Side-chain changes in a nanobody directed at a YlbF family regulator

The target was a YlbF family regulator from a Tissierellia bacterium, or possibly one domain of it. The site was largely helical and combined aromatic and aliphatic side chains with several glutamines and charged residues. All structures were models, and the effects on binding were predicted from those models rather than measured.

Target sequence: MSNPYDKARELARSIKESDAYQKFMEQKKLIDEDPETKTMLSDFQKRQYELQLKQMNEEELSEEDSKKLQELFQILSLNNKASDYLAAEYQFGLMMQEISKTLSDIIDE

Starting nanobody sequence: QVQLVESGGGLVQAGGSLRLSCAASGIISDIVAMAWYRQDPGKQRALVARIYNSGSTDYDDSVKGRFTISRDNAKNTVHLQMNSLKPEDTAVYYCNAIDYPFQKEYWGQGTQVTVSS

Folding the sequences together gives this model.
């Protein structure tokens, strides 16, 4: 019978060996070395998270909220480091979401 | 809303070449990356190559040195140049785009690539 804890450690190793993880960590390192870009990213992501919480609470997003987020994104996306980081973060997030779904699906069996 | 239309697939002999194209239309200003995926019967789609807005690229190990992804920013068209094709490259190839601020993916309808031995 397989040991779930040993398998969890094997999964973690496989995640760290993946292209998505390595690309994300490479981009994260570039951002960590650039404090101005890091601050812009943090501000954008904080604002994105605040809007996400409104949607989870079934609050309507105002047109002003949506326009402000898009304005921040357009400025941020002129910076290639920020744009590449966000794309890599999203792709790594998709992989982690699928892994999490695989684990959570056992509850529905 | 973004639409992706693939073209360039077909039948080719092993050792040959194909060039896939993917034209993006609609609201494309928020796209941060475009990619090609492949799908084998009964399997999930797998990344073949991705190109970022910076021009940086990622490749699956099995295609490095044989396939090249490129982008024509004037038309928002992404290409996959497929050289030294092998029968194992036979699959349906899909174009993909990432719209980051609203965290959406867009997919094309797919184009068949068949490599005969």
């Amino acid at each position: 019978m397989s040991n779930p804890y040993d398998k969890a450690r094997e999964l973690a190793r496989s995640i760290k060996e993946s292209d998505a993880y390595q690309k994300f960590m490479e981009q994260k390192k570039l951002i960590d070395e650039d404090p101005e870009t890091k601050t812009m990213l943090s501000d954008f992501q904080k604002r994105q998270y605040e809007l996400q919480l409104k949607q989870m609470n079934e609050e309507e997003l105002s047109e002003e909220d949506s326009k402000k987020l898009q304005e921040l994104f357009q400025i941020l996306s002129l910076n290639n480091k920020a744009s590449d980081y966000l794309a890599a973060e999203y792709q790594f997030g998709l992989m982690m979401q699928e892994i999490s779904k695989t684990l959570s699906d056992i509850i529905d069996e | 809303q973004v639409q992706l239309v693939e073209s360039g697939g077909g039948l080719v002999q092993a050792g040959g070449s194909l060039r896939l194209s993917c034209a993006a239309s609609g609201i494309i200003s928020d796209i941060v990356a475009m990619a090609w995926y492949r799908q084998d019967p009964g399997k999930q789609r797998a990344l073949v190559a991705r190109i970022y807005n910076s021009g940086s690229t990622d490749y699956d190990d099995s295609v490095k040195g044989r396939f090249t992804i490129s982008r024509d920013n004037a038309k928002n068209t992404v290409h996959l140049q497929m050289n030294s094709l092998k029968p194992e490259d036979t699959a349906v190839y899909y174009c993909n785009a990432i719209d980051y601020p609203f965290q959406k993916e867009y997919w094309g309808q797919g184009t068949q690539v068949t490599v005969s031995s």

Residues were numbered sequentially along each chain, without an antibody numbering scheme. Initially, the nanobody's CDR3 loop lay against target Phe44, Phe73, Leu86 and Tyr90, CDR1 also reached Phe73, and CDR2 met target Lys23, Asn80, Asp84 and Gln91. Each variant was built from and compared with the parent sequence, meaning the best design up to that point.

Changing tyrosine 100 to valine in CDR3 raised predicted affinity. The tyrosine had contacted target Phe44, Phe73, Leu86 and Tyr90 and hydrogen-bonded to Glu89. Valine kept only Phe73 and Leu86, but its backbone formed a hydrogen bond to target Gln48. The smaller side chain may have let the loop settle more favorably, and this variant became the parent sequence.

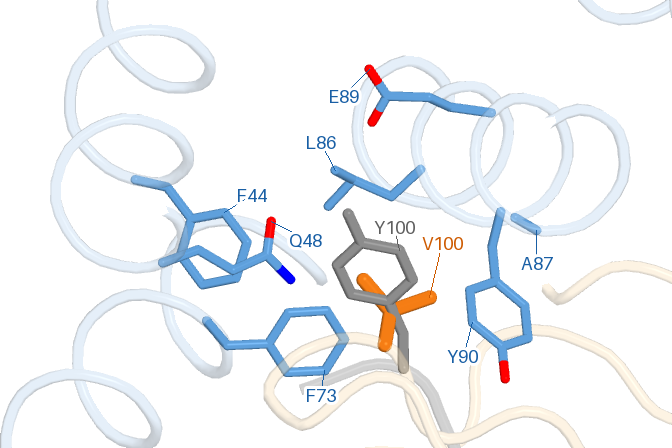
Tyrosine 100 to valine near target Gln48, Phe73 and Leu86, with the old side chain in gray, the new one in orange and target residues in blue. Dashes in these pictures mark polar contacts in a single prediction; a bond that most other predictions lack is treated as absent in the text.

With serine 54 to glycine in CDR2 and glutamine 103 to arginine in CDR3, the design ranked about the same. Glycine lost contact with target Asn80 but bonded to Asp84 through its backbone. Arginine gave up a hydrogen bond to target Gln52 while retaining the interactions with Tyr90, and nanobody Tyr52 gained contact with target Ala88. Neither change was kept.

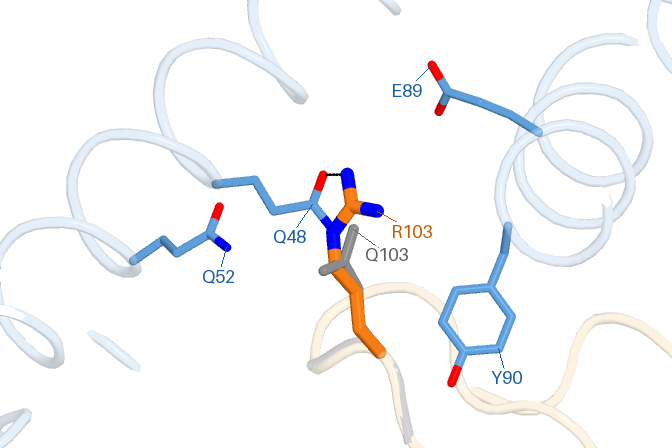
Glutamine 103 to arginine beside target Gln52 and Tyr90.

Serine 54 to threonine, made alone, was predicted to bind far worse and was discarded. The serine had rested against target Asn80 and hydrogen-bonded to Asp84, whereas the variant could not be placed reliably on the target. Threonine retains a hydroxyl and adds only a methyl group, so these contacts did not explain the size of the loss.

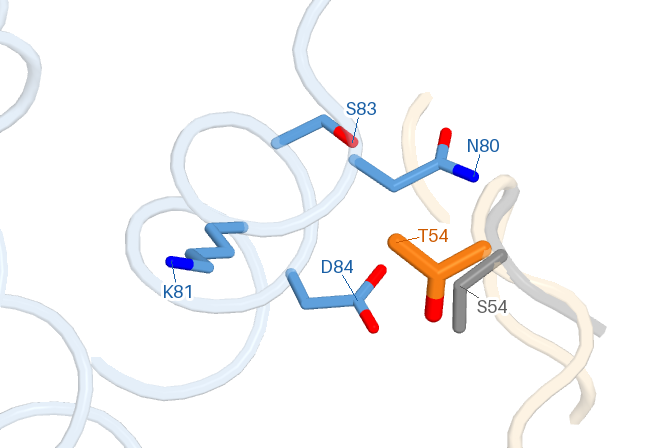
Serine 54 to threonine near target Asn80 and Asp84, with the variant laid onto the earlier design's pose.

Predicted affinity fell sharply when valine 32 to phenylalanine in CDR1 was combined with glutamate 105 to methionine in CDR3. The valine had lain against target Phe73 and Ala87, and the glutamate against target Tyr90 and Leu94. No dependable binding mode emerged, and the pair was dropped. Crowding by the new ring was plausible but could not be separated from the loss of the acidic side chain.

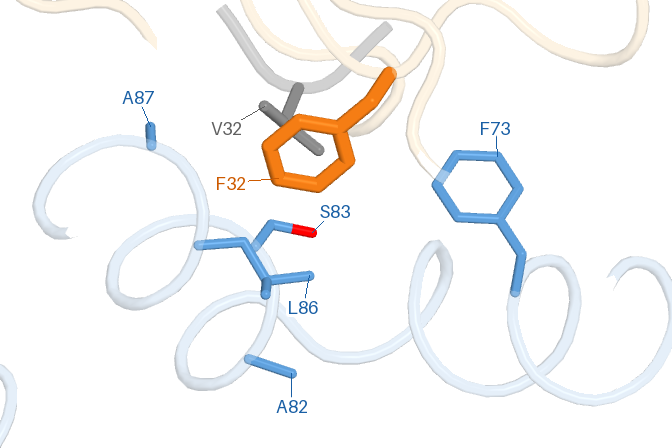
Valine 32 to phenylalanine near target Phe73 and Ala87.

A variant carrying valine 32 to isoleucine and, in CDR3, phenylalanine 102 to leucine ranked worse. Isoleucine added target Ser83 and Leu86 to the valine's contacts. However, where the phenylalanine had covered target Ser66, Leu69 and Gln70, leucine only grazed Gln70. Loss of that broad aromatic contact was the likelier cause, and the parent sequence was retained.

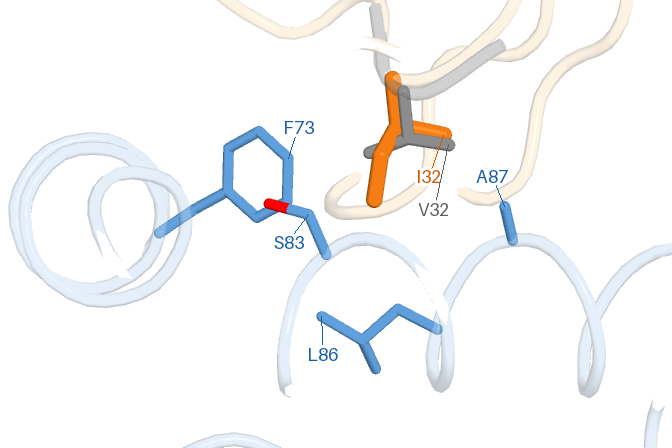
Valine 32 to isoleucine among target Phe73, Ser83, Leu86 and Ala87.

Glutamine 103 to lysine left predicted affinity essentially unchanged and was not adopted. Like arginine, lysine lost the hydrogen bond to target Gln52 but preserved the packing and backbone hydrogen bond with Tyr90. The bond to Gln52 therefore seemed dispensable when another long, polar side chain occupied the position.

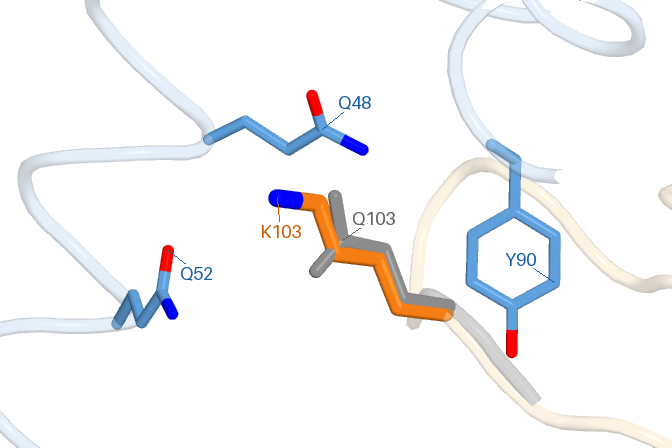
Glutamine 103 to lysine beside target Gln52 and Tyr90.

Changing tyrosine 52 to aspartate in CDR2 was predicted to destabilize the complex severely. The tyrosine had spanned target Lys23, Asp84 and Ala87, and the model of the rejected variant gave no trustworthy interface. Aspartate probably failed to replace the ring's surface and would also have brought a negative charge close to target Asp84.

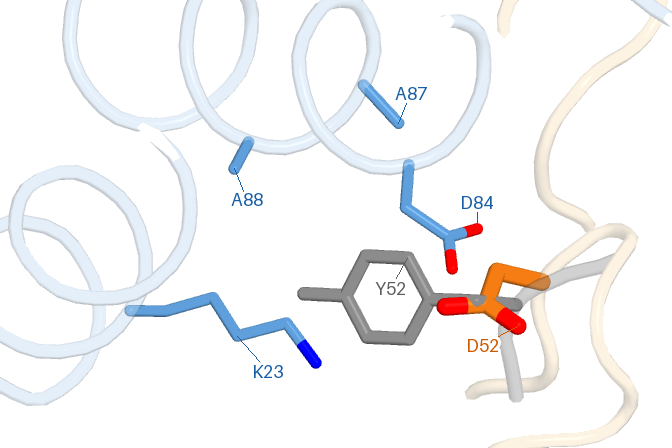
Tyrosine 52 to aspartate near target Lys23, Asp84 and Ala87.

Together, serine 54 to alanine, aspartate 58 to valine and proline 101 to lysine lowered predicted affinity. In CDR2, alanine lost the hydrogen bond to target Asp84, and valine lost the salt bridge to target Lys23 while touching both Lys23 and Asp19. In CDR3, lysine bonded to target Gln70 and still met Phe73, but lacked the proline's contacts with Phe44 and Leu69 and its backbone bond to Gln48. Nanobody Asp30, Val32 and Phe102 also lost contacts. No single change could be blamed, and none was kept.

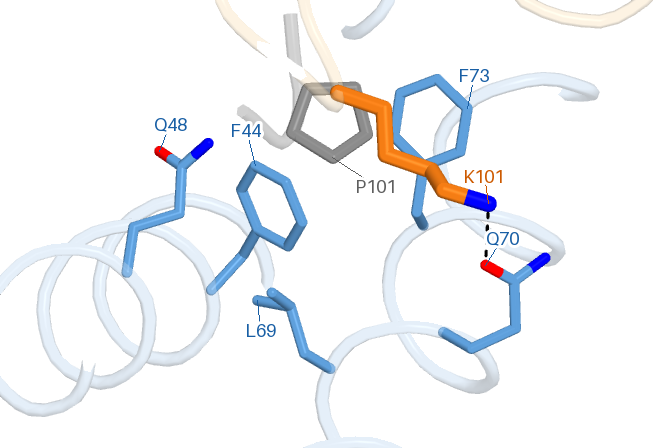
Proline 101 to lysine near target Phe44, Gln48, Leu69, Gln70 and Phe73.

The pairing of serine 56 to tyrosine in CDR2 with valine 100 to phenylalanine ranked far worse and was set aside. Ser56 had only skirted target Lys23 and Asp84, while Val100 had sat against target Phe73 and Leu86. The variant's position on the target was uncertain. Because tyrosine had been accommodated at position 100 in the starting design, ring size there was not a sufficient explanation.

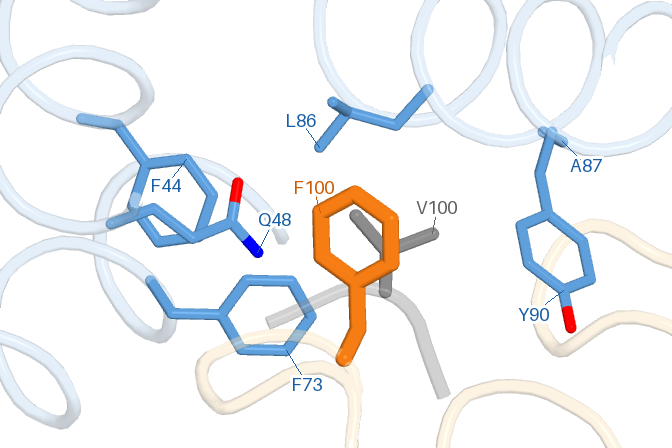
Valine 100 to phenylalanine near target Phe73, Leu86 and Tyr90.

Predicted affinity was much lower with tyrosine 52 to tryptophan, serine 56 to histidine and proline 101 to threonine. These changes enlarged the CDR2 side chains facing target Lys23 and Asp84 and removed the proline lying against target Phe44, Leu69 and Phe73. Either crowding or a looser CDR3 might have contributed, but no credible complex was available to distinguish them. The parent sequence stood.

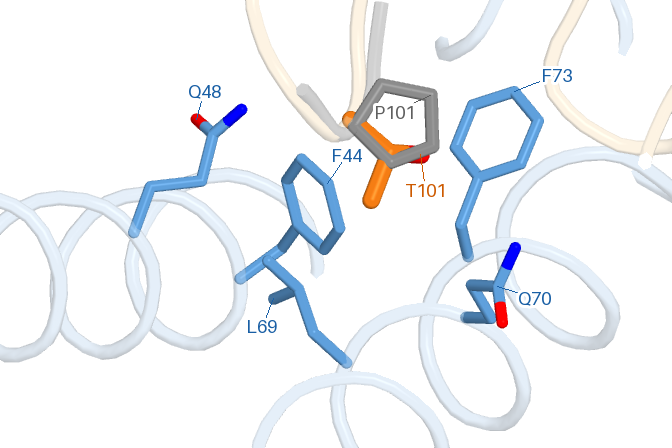
Proline 101 to threonine near target Phe44, Leu69 and Phe73.

Asparagine 53 to lysine in CDR2, with proline 101 to glycine, was predicted to bind worse and was not retained. The asparagine had made only marginal contacts, and lysine reached the backbone of target Ser77 with a hydrogen bond. Glycine, however, kept just a glancing contact with target Phe73. Nanobody Asp30, Val32 and Phe102 lost the same contacts as in the variant with Lys101, suggesting that the rigid proline helped organize the surrounding interface.

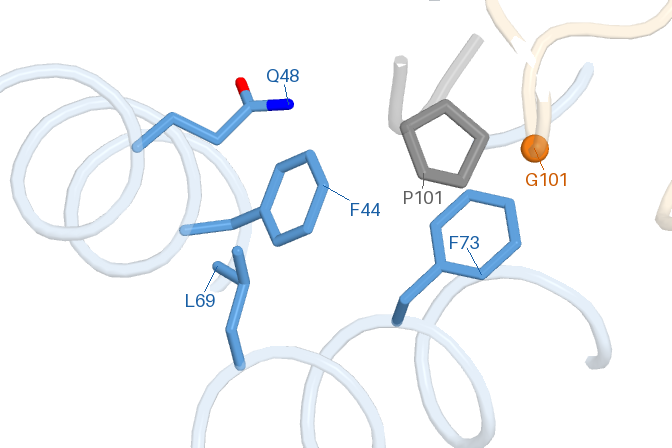
Proline 101 to glycine near target Phe44, Gln48, Leu69 and Phe73.

Combining asparagine 53 to threonine with glutamine 103 to valine caused a large fall in predicted affinity. Asn53 had lightly contacted target Asn80, Ser83 and Asp84, and Gln103 had engaged target Gln52 and Tyr90. Both replacements branch close to the backbone and might have distorted their loops, although no reliable arrangement was obtained to test this. Both were discarded.

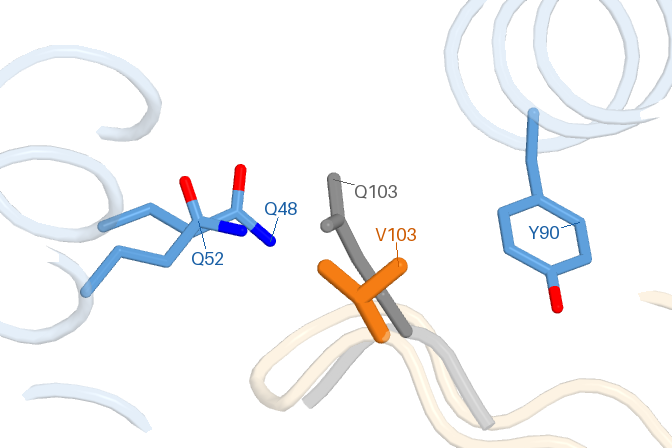
Glutamine 103 to valine beside target Gln52 and Tyr90.

Aspartate 30 to proline in CDR1, together with glutamate 105 to aspartate, was predicted to stabilize the complex. Proline exchanged a hydrogen bond to target Gln70 for packing against Phe73, Gln74 and Ser77. The shorter acid at position 105 lost target Leu94 but gained a hydrogen bond to Tyr90. Nearby, nanobody Ile98 shifted from target Gln91 to Ala87, which nanobody Val32 no longer touched. Either change could have supplied the gain, and both entered the parent sequence.

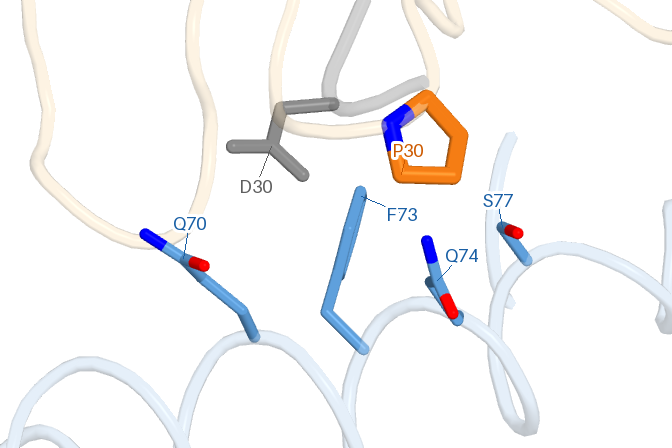
Aspartate 30 to proline beside target Gln70, Phe73, Gln74 and Ser77.

On its own, valine 32 to isoleucine ranked level with the new parent sequence and was not adopted. Isoleucine extended the contacts from target Phe73 and Ser83 to Ser77, Leu86 and Ala87, and nanobody Ser29 reached target Phe73. Meanwhile, nanobody Tyr52 and Asp58 lost packing against target Asp84 and Lys23, respectively. Gains in CDR1 may thus have been offset in CDR2.

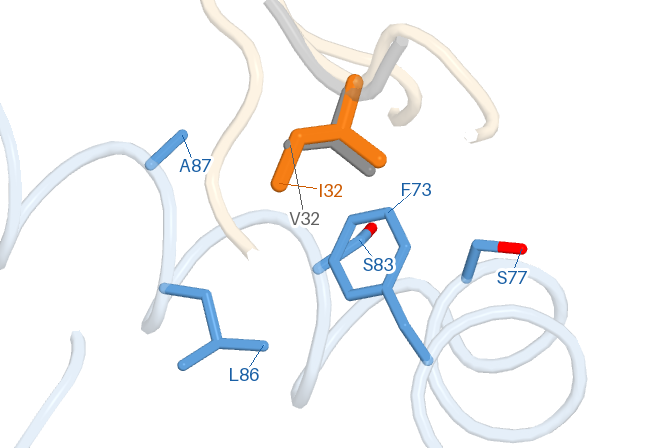
Valine 32 to isoleucine among target Phe73, Ser77, Ser83, Leu86 and Ala87.

Predicted affinity rose with isoleucine 28 to threonine and alanine 33 to leucine in CDR1, plus isoleucine 98 to alanine in CDR3. Threonine turned a faint contact with target Gln70 into a hydrogen bond. Leucine packed against target Ala87 and Gln91, where alanine had scarcely reached, while Ala98 relinquished Ala87 and kept Tyr90. Nanobody Asp58 lost packing against target Lys23 but kept its salt bridge. Shrinking residue 98 may have made room for Leu33, although no change was tested alone. All three were carried forward.

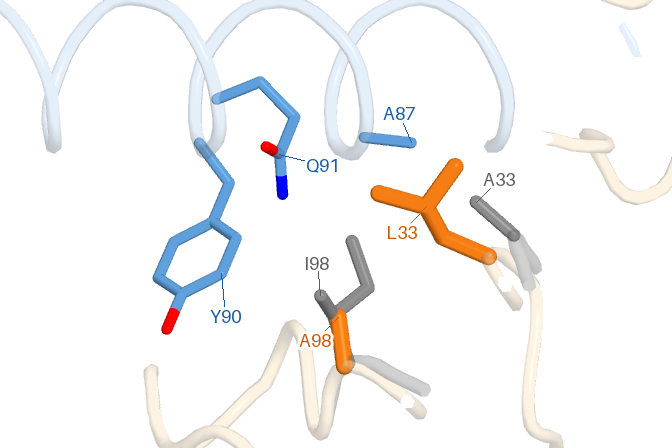
Isoleucine 98 to alanine and alanine 33 to leucine near target Ala87, Tyr90 and Gln91.

Valine 32 to isoleucine, serine 54 to threonine and glutamine 103 to lysine together had no clear effect on predicted affinity and were not kept. Isoleucine traded target Ser83 for Leu86 and Ala87, and lysine bonded to target Gln52 and moved from Tyr90 toward Gln48. Nanobody Tyr52 and Asn53 also exchanged partners, and Val100 reached target Tyr90. Threonine preserved the serine's contacts with target Asn80 and Asp84, so its earlier penalty apparently depended on the surrounding sequence.

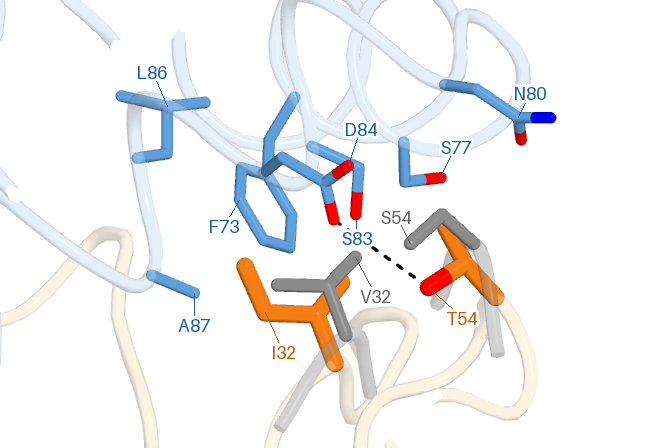
Valine 32 to isoleucine and serine 54 to threonine near target Phe73, Asn80, Asp84, Leu86 and Ala87.

The best design therefore carried Thr28, Pro30, Leu33, Ala98, Val100 and Asp105. It ranked far better than the starting nanobody, and its interface was modelled with confidence.

Final nanobody sequence: QVQLVESGGGLVQAGGSLRLSCAASGITSPIVLMAWYRQDPGKQRALVARIYNSGSTDYDDSVKGRFTISRDNAKNTVHLQMNSLKPEDTAVYYCNAADVPFQKDYWGQGTQVTVSS

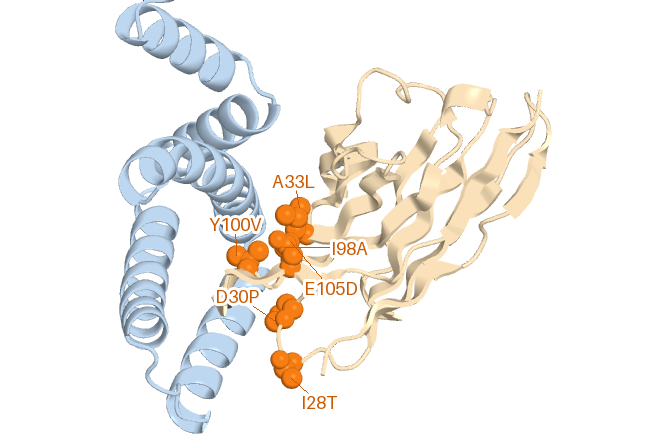
The whole final complex, with the target in pale blue, the nanobody in pale orange and side chains differing from the start as orange spheres.

Overall, the predictions favored compact nonpolar side chains around target Phe73, supplied by nanobody Pro30, Val32, Val100 and Pro101, with aromatic Phe102 covering target Leu69 and Gln70. They also favored Leu33 paired with a small Ala98 near target Ala87 and Tyr90. Polar groups completed the interface: nanobody Thr28, Arg50, Ser54, Asp58 and Asp105 met target Gln70, Gln91, Asp84, Lys23 and Tyr90, respectively. Long polar side chains were tolerated at nanobody position 103, and isoleucine at position 32 added contacts without predicted benefit. The clearest change to avoid was aspartate in place of nanobody Tyr52. Replacing Pro101, shrinking Phe102 and placing rings at positions 32 or 56 were also disfavored, although these were tested only alongside other changes.